Biochemist: How does a nanobody hold a surface built largely of beta strands, where greasy side chains lie among polar and charged ones? The target is a DUF3887 domain-containing protein from Alphaproteobacteria.

The target sequence is: MKKTLKSLLAVMVLSGCAAVRYDNAADDVLRKMNAAYANRDVDAFMQNISPDFTGNVKDLKLAVENDFVGFVSVDFNTYVAETVFDKETRIVRAKVLFLRSAKSARFGTDNQSGETTLEFDVDENGGLKLRDMPYPALYGLITP

The starting nanobody is: EVQLVESGGGLVQAGGSLRLSCVASGIDISSDAVAWYRQPPGNERDWVATILGGPTAYADSVKGRFTVSRDNAKNTLYLQMNSLEPEDTATYYCWDKGASIWGQGTLVTVSS

Structural biologist: It has to cover nonpolar surface without stranding polar groups away from water. All the structures and binding effects we discuss are computed, not measured. Numbering is sequential along each chain, with no antibody scheme, and each step modifies the best design so far, the parent.

Biochemist: Would T50N strengthen the binder's grip on the target?

Structural biologist: No, the predicted grip is much weaker, so the parent stays. Thr50, in the binder's CDR2, rests against target Tyr79 and Leu97, while the variant has no reliable placement. Asparagine is more polar and lacks threonine's methyl group, which probably suits those hydrophobic neighbours poorly.

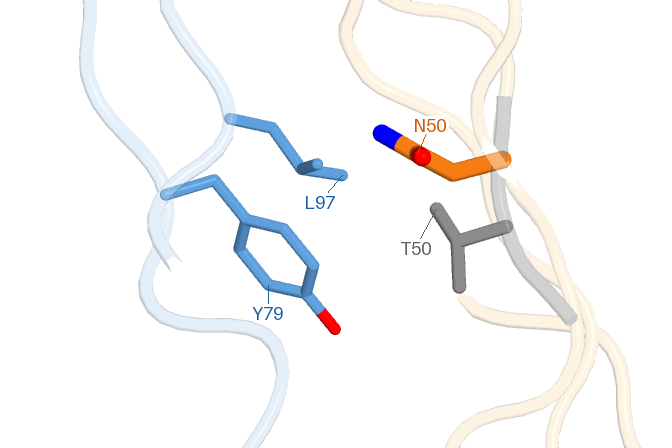
T50N beside target Tyr79 and Leu97, with the old side chain gray, the new one orange and target residues blue. Each close-up shows one of several predicted models, with close polar atoms joined by dashes; the text counts only contacts that most of the models share.

Biochemist: Up, down or flat: binding after P55R?

Structural biologist: Sharply down, in the prediction. Pro55 in CDR2 lies against target Leu99, Ser113 and Gly114. With arginine the docking becomes uncertain, perhaps because a long, charged side chain is hard to accommodate on that uncharged patch.

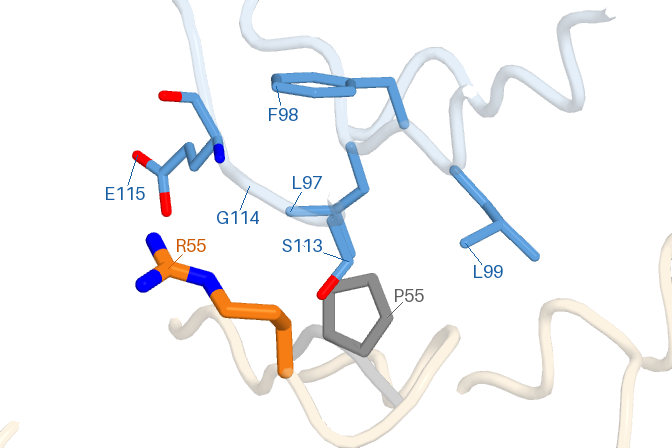
P55R with target Leu97, Phe98, Leu99, Ser113, Gly114 and Glu115.

Biochemist: Describe how the A99L variant binds compared with the parent.

Structural biologist: It is expected to bind about as well, and the change is not carried forward. Neither alanine nor leucine at this CDR3 position touches the target consistently, so the extra hydrophobic surface seems to go unused.

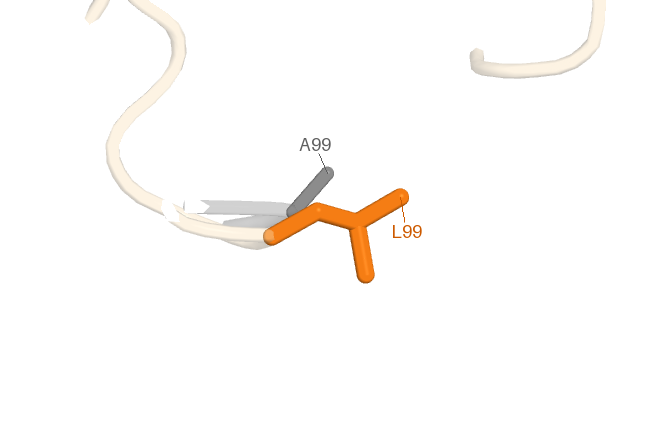
A99L, with the old binder laid onto the new pose and no target residue close enough to draw.

Biochemist: K97N: keep or toss?

Structural biologist: Toss; predicted binding worsens. The binder's Lys97, in CDR3, forms a salt bridge with target Asp27 and leans on target Tyr79. The variant cannot be placed with confidence. Asparagine has neither the charge nor the long hydrocarbon stem, and either loss could matter.

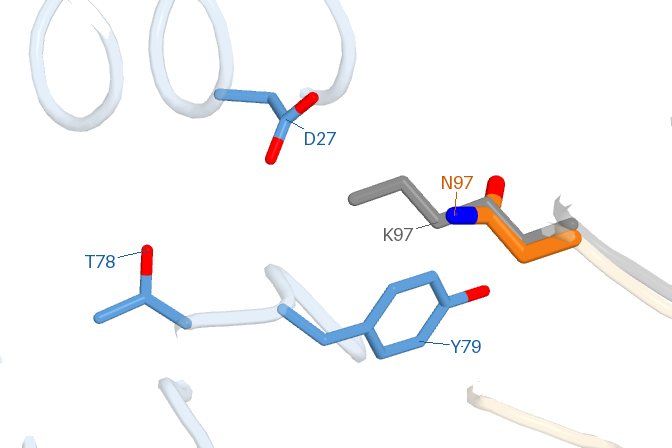
K97N with target Asp27, Thr78 and Tyr79.

Biochemist: Does Y58W make the binder stickier?

Structural biologist: No, it is modelled as less sticky. Tyr58 in CDR2 has a backbone hydrogen bond with target Lys95, and the variant's position on the target is unclear. Tryptophan could in principle preserve such a bond, so the contacts don't explain the loss.

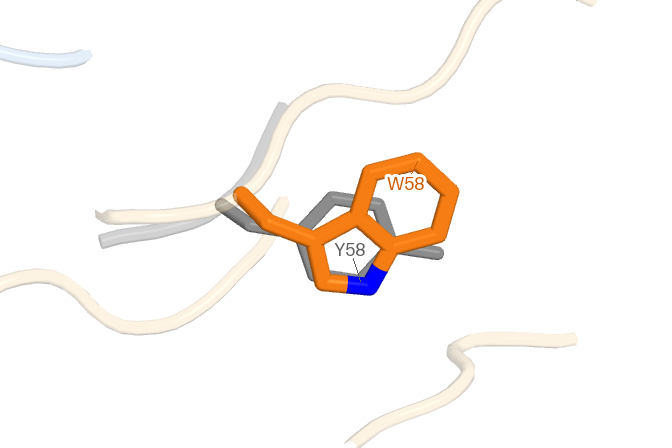
Y58W, with no target residue near enough to show.

Biochemist: Is S100N affinity-enhancing, affinity-reducing or affinity-neutral?

Structural biologist: Affinity-neutral, as computed, so serine stays. This swaps one small, uncharged polar residue for another in CDR3, and neither has a lasting partner on the target.

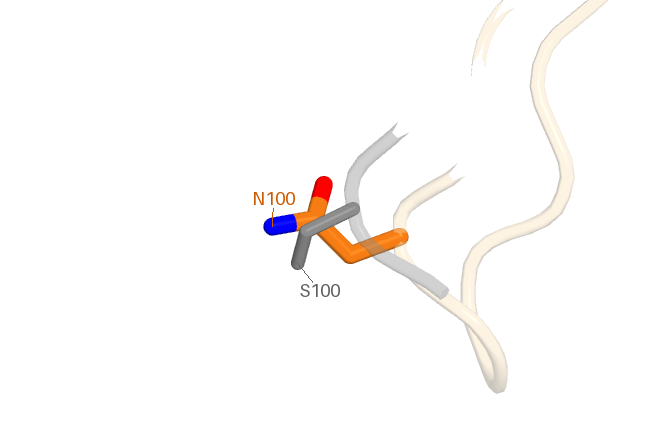
S100N, with no target residue within drawing range.

Biochemist: Would K97Y strengthen the grip?

Structural biologist: No, it greatly weakens the predicted grip. Where the parent's lysine reaches target Asp27 and Tyr79, tyrosine yields no dependable arrangement. Together with asparagine, this suggests the position suits a slender, flexible, positive side chain better than a short amide or a broad ring.

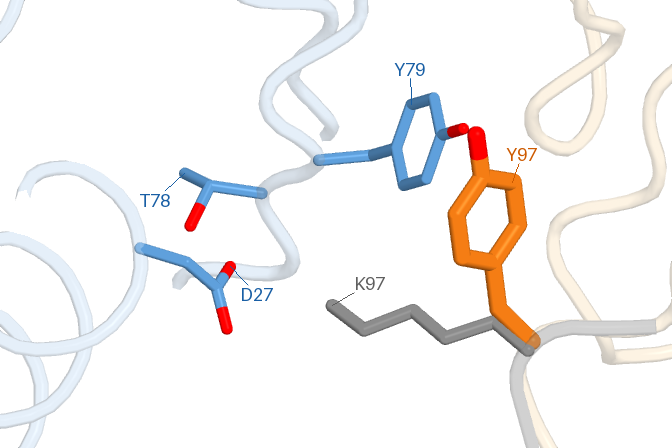
K97Y laid onto the earlier design's pose, with target Asp27, Thr78 and Tyr79.

Biochemist: Is binding up, down or flat after A35F?

Structural biologist: Far down, by prediction. Ala35 in CDR1 only grazes target Tyr79, and with phenylalanine no convincing complex emerges. A light contact need not mean there is room to fill: the ring may crowd that tyrosine or the binder's own side chains.

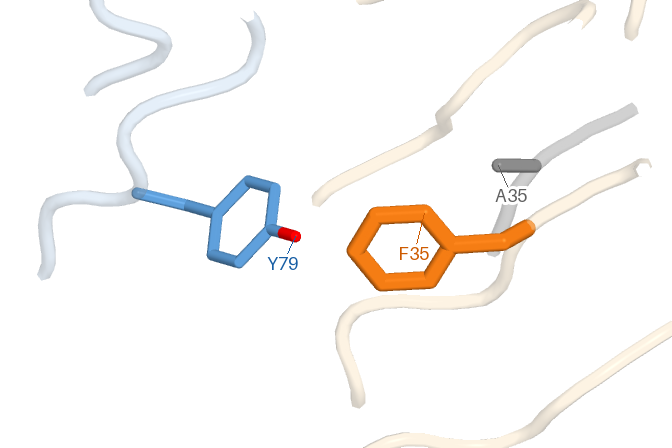
A35F beside target Tyr79.

Biochemist: How does the P55I variant bind relative to the parent?

Structural biologist: It is predicted to bind more tightly and becomes the new parent. Isoleucine retains proline's contacts with target Ser113 and Gly114 but meets target Leu97 in place of Leu99. Unlike arginine, it offers a wholly nonpolar side chain, a plausible match for leucine. The binder's Arg45 also gains a backbone hydrogen bond with target Arg21, which may contribute.

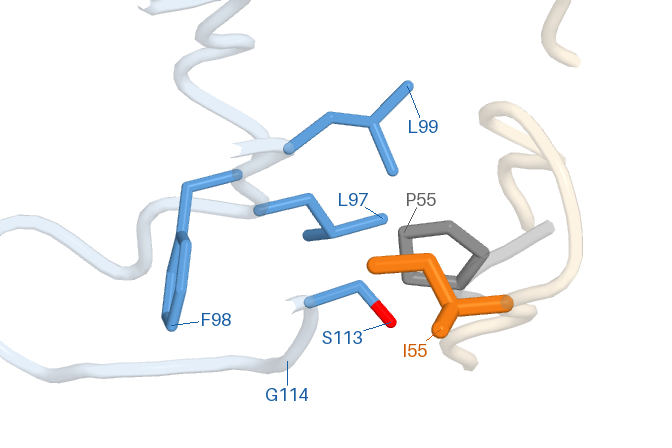
P55I with target Leu97, Phe98, Leu99, Ser113 and Gly114.

Biochemist: Keep or toss S100D?

Structural biologist: Toss; computed binding is much worse. Where serine has no regular contact, aspartate hydrogen-bonds to the backbone of target Lys2, but the salt bridge from binder Lys97 to target Asp27 disappears. The negative charge may disturb CDR3, at a cost the new bond doesn't repay.

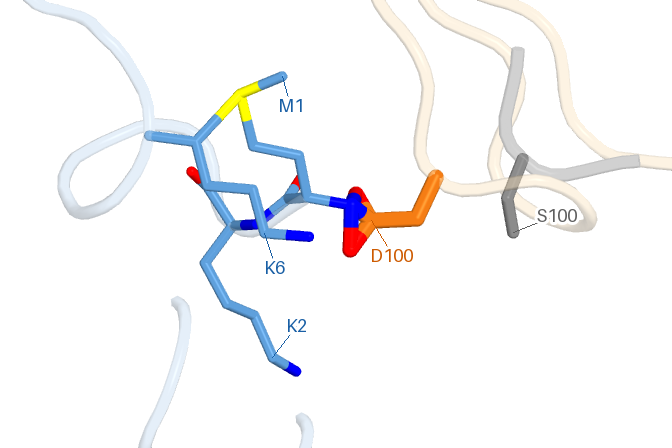
S100D with target Met1, Lys2 and Lys6.

Biochemist: Is the binder stickier with L52T?

Structural biologist: No, far less sticky in the prediction. Leu52 in CDR2 nestles against target Leu97, Phe98 and Leu99, and the variant finds no clear seat. Threonine is shorter and more polar, so it probably covers this hydrophobic stretch poorly.

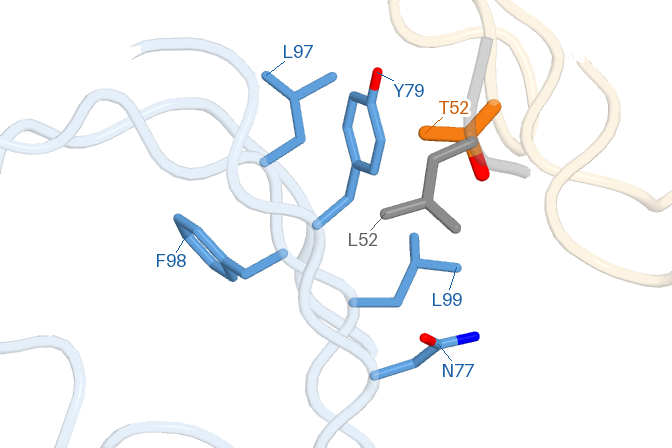
L52T with target Asn77, Tyr79, Leu97, Phe98 and Leu99.

Biochemist: How would you categorise L52H?

Structural biologist: Strongly affinity-reducing, as modelled. Leucine's packing on that same stretch again gives way to an uncertain complex. Histidine has more bulk than threonine but is flat and polar, so both results point to a need for leucine's shape and greasiness.

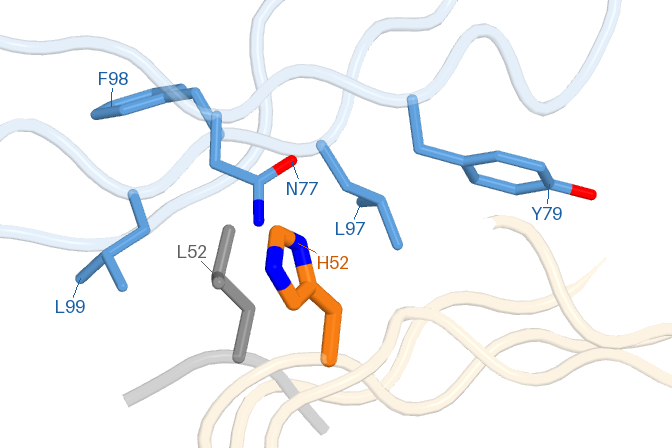
L52H with target Asn77, Tyr79, Leu97, Phe98 and Leu99.

Biochemist: Would S30L tighten the binder's hold?

Structural biologist: Yes, the predicted hold strengthens, and Leu30 joins Ile55 in the parent. Neither serine nor leucine at this CDR1 position stays in touch with the target. Elsewhere, binder Asp32 and Lys97 gain hydrogen bonds to target Asn77, so the benefit may come indirectly from how the loops sit. Lys97 also loses its salt bridge to target Asp27, which suggests that this loss alone doesn't explain the S100D result.

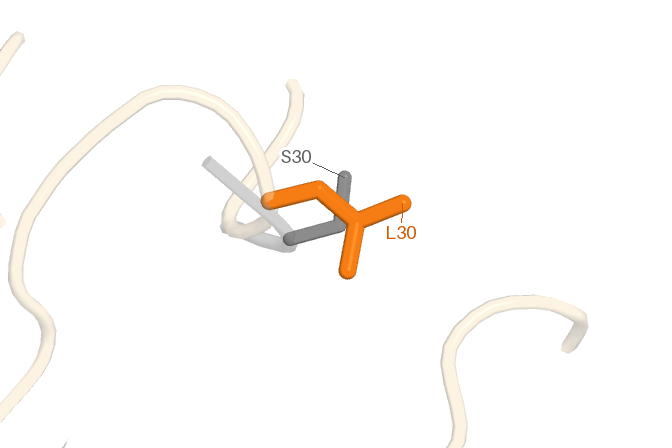
S30L, with no target residue close enough to appear.

Biochemist: Up, down or flat with A57V?

Structural biologist: Predicted binding goes steeply down. Ala57 in CDR2 touches target Leu97, and so does valine, so the contacts offer no explanation. Possibly a methyl group already fills the space and a branched side chain strains the fit.

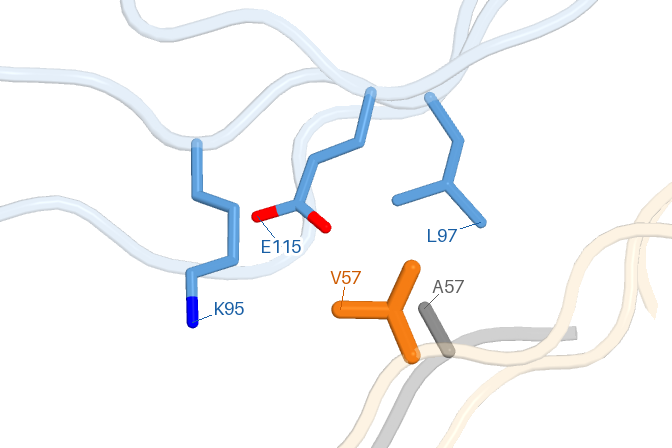
A57V with target Lys95, Leu97 and Glu115.

Biochemist: Describe the I55L variant against the parent.

Structural biologist: It is expected to bind more tightly, so the parent now carries Leu30 and Leu55. Leucine keeps isoleucine's contacts with target Leu97 and Gly114 and lets go of Ser113. The binder shifts, and its Asp46 loses a salt bridge with target Arg21. Moving the side chain's branch point may allow a more comfortable fit, though the contacts alone don't account for the gain.

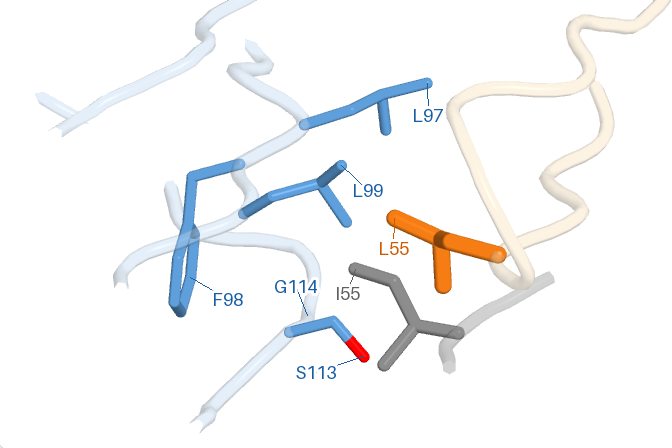
I55L with target Leu97, Phe98, Leu99, Ser113 and Gly114.

Biochemist: S100D on this parent: keep or toss?

Structural biologist: Toss; predicted binding again falls a long way. This time aspartate, like serine, has no persistent target contact. The binder moves, its Asp46 regains the salt bridge with target Arg21, and its Thr50 gains a hydrogen bond to target Tyr79. Those gains don't explain a loss. Since the similarly sized asparagine is tolerated in the starting design, I suspect the charge.

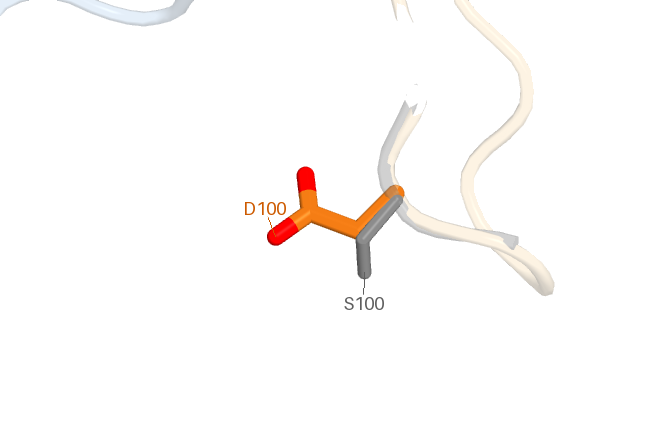
S100D, with the old binder laid onto the new pose and no target residue near enough to draw.

Biochemist: Does S100G make it stickier?

Structural biologist: No, about equally sticky as computed, so the parent keeps serine. The binder repositions, but glycine engages the target no more steadily than serine does. The hydroxyl appears dispensable.

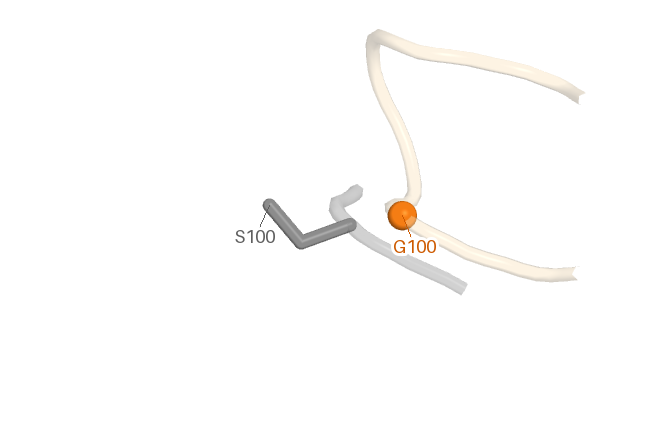
S100G, with no target residue close enough to show.

Biochemist: Which design comes out best overall?

Structural biologist: The one carrying S30L and P55L, the latter reached by way of isoleucine. It is predicted to bind far better than the start, with a confidently modelled interface.

Its sequence is: EVQLVESGGGLVQAGGSLRLSCVASGIDILSDAVAWYRQPPGNERDWVATILGGLTAYADSVKGRFTVSRDNAKNTLYLQMNSLEPEDTATYYCWDKGASIWGQGTLVTVSS

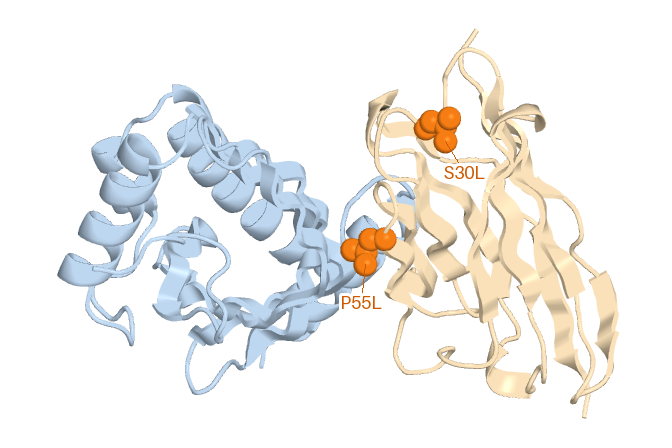
The whole final complex, with the target pale blue, the binder pale orange and side chains that differ from the start as orange spheres.

Biochemist: So what does this target want from a binder?

Structural biologist: The predictions favor close packing around target Tyr79 and Leu97. The binder's Ala33, Thr50, Trp95 and Lys97 gather on that tyrosine, and its Tyr37 hydrogen-bonds to it. Binder Thr50, Leu52, Leu55 and Ala57 cover the leucine. Alongside, framework Trp47 lies against target Ala81, Glu82 and Lys95, while hydrogen bonds join binder Asp32 to target Asn77 and binder Lys97 to the backbone of target Thr78.

On the binder, they favor leucine at 52 and 55, small alanine at 35 and 57, threonine at 50, tyrosine over tryptophan at 58, and lysine at 97, even without its salt bridge. Leucine at 30 seems to help indirectly, and the uncharged changes tried at 99 and 100 make little difference. They argue against more polar replacements at 50 and 52, arginine at 55, extra bulk at 35 and 57, asparagine or tyrosine at 97, and aspartate at 100.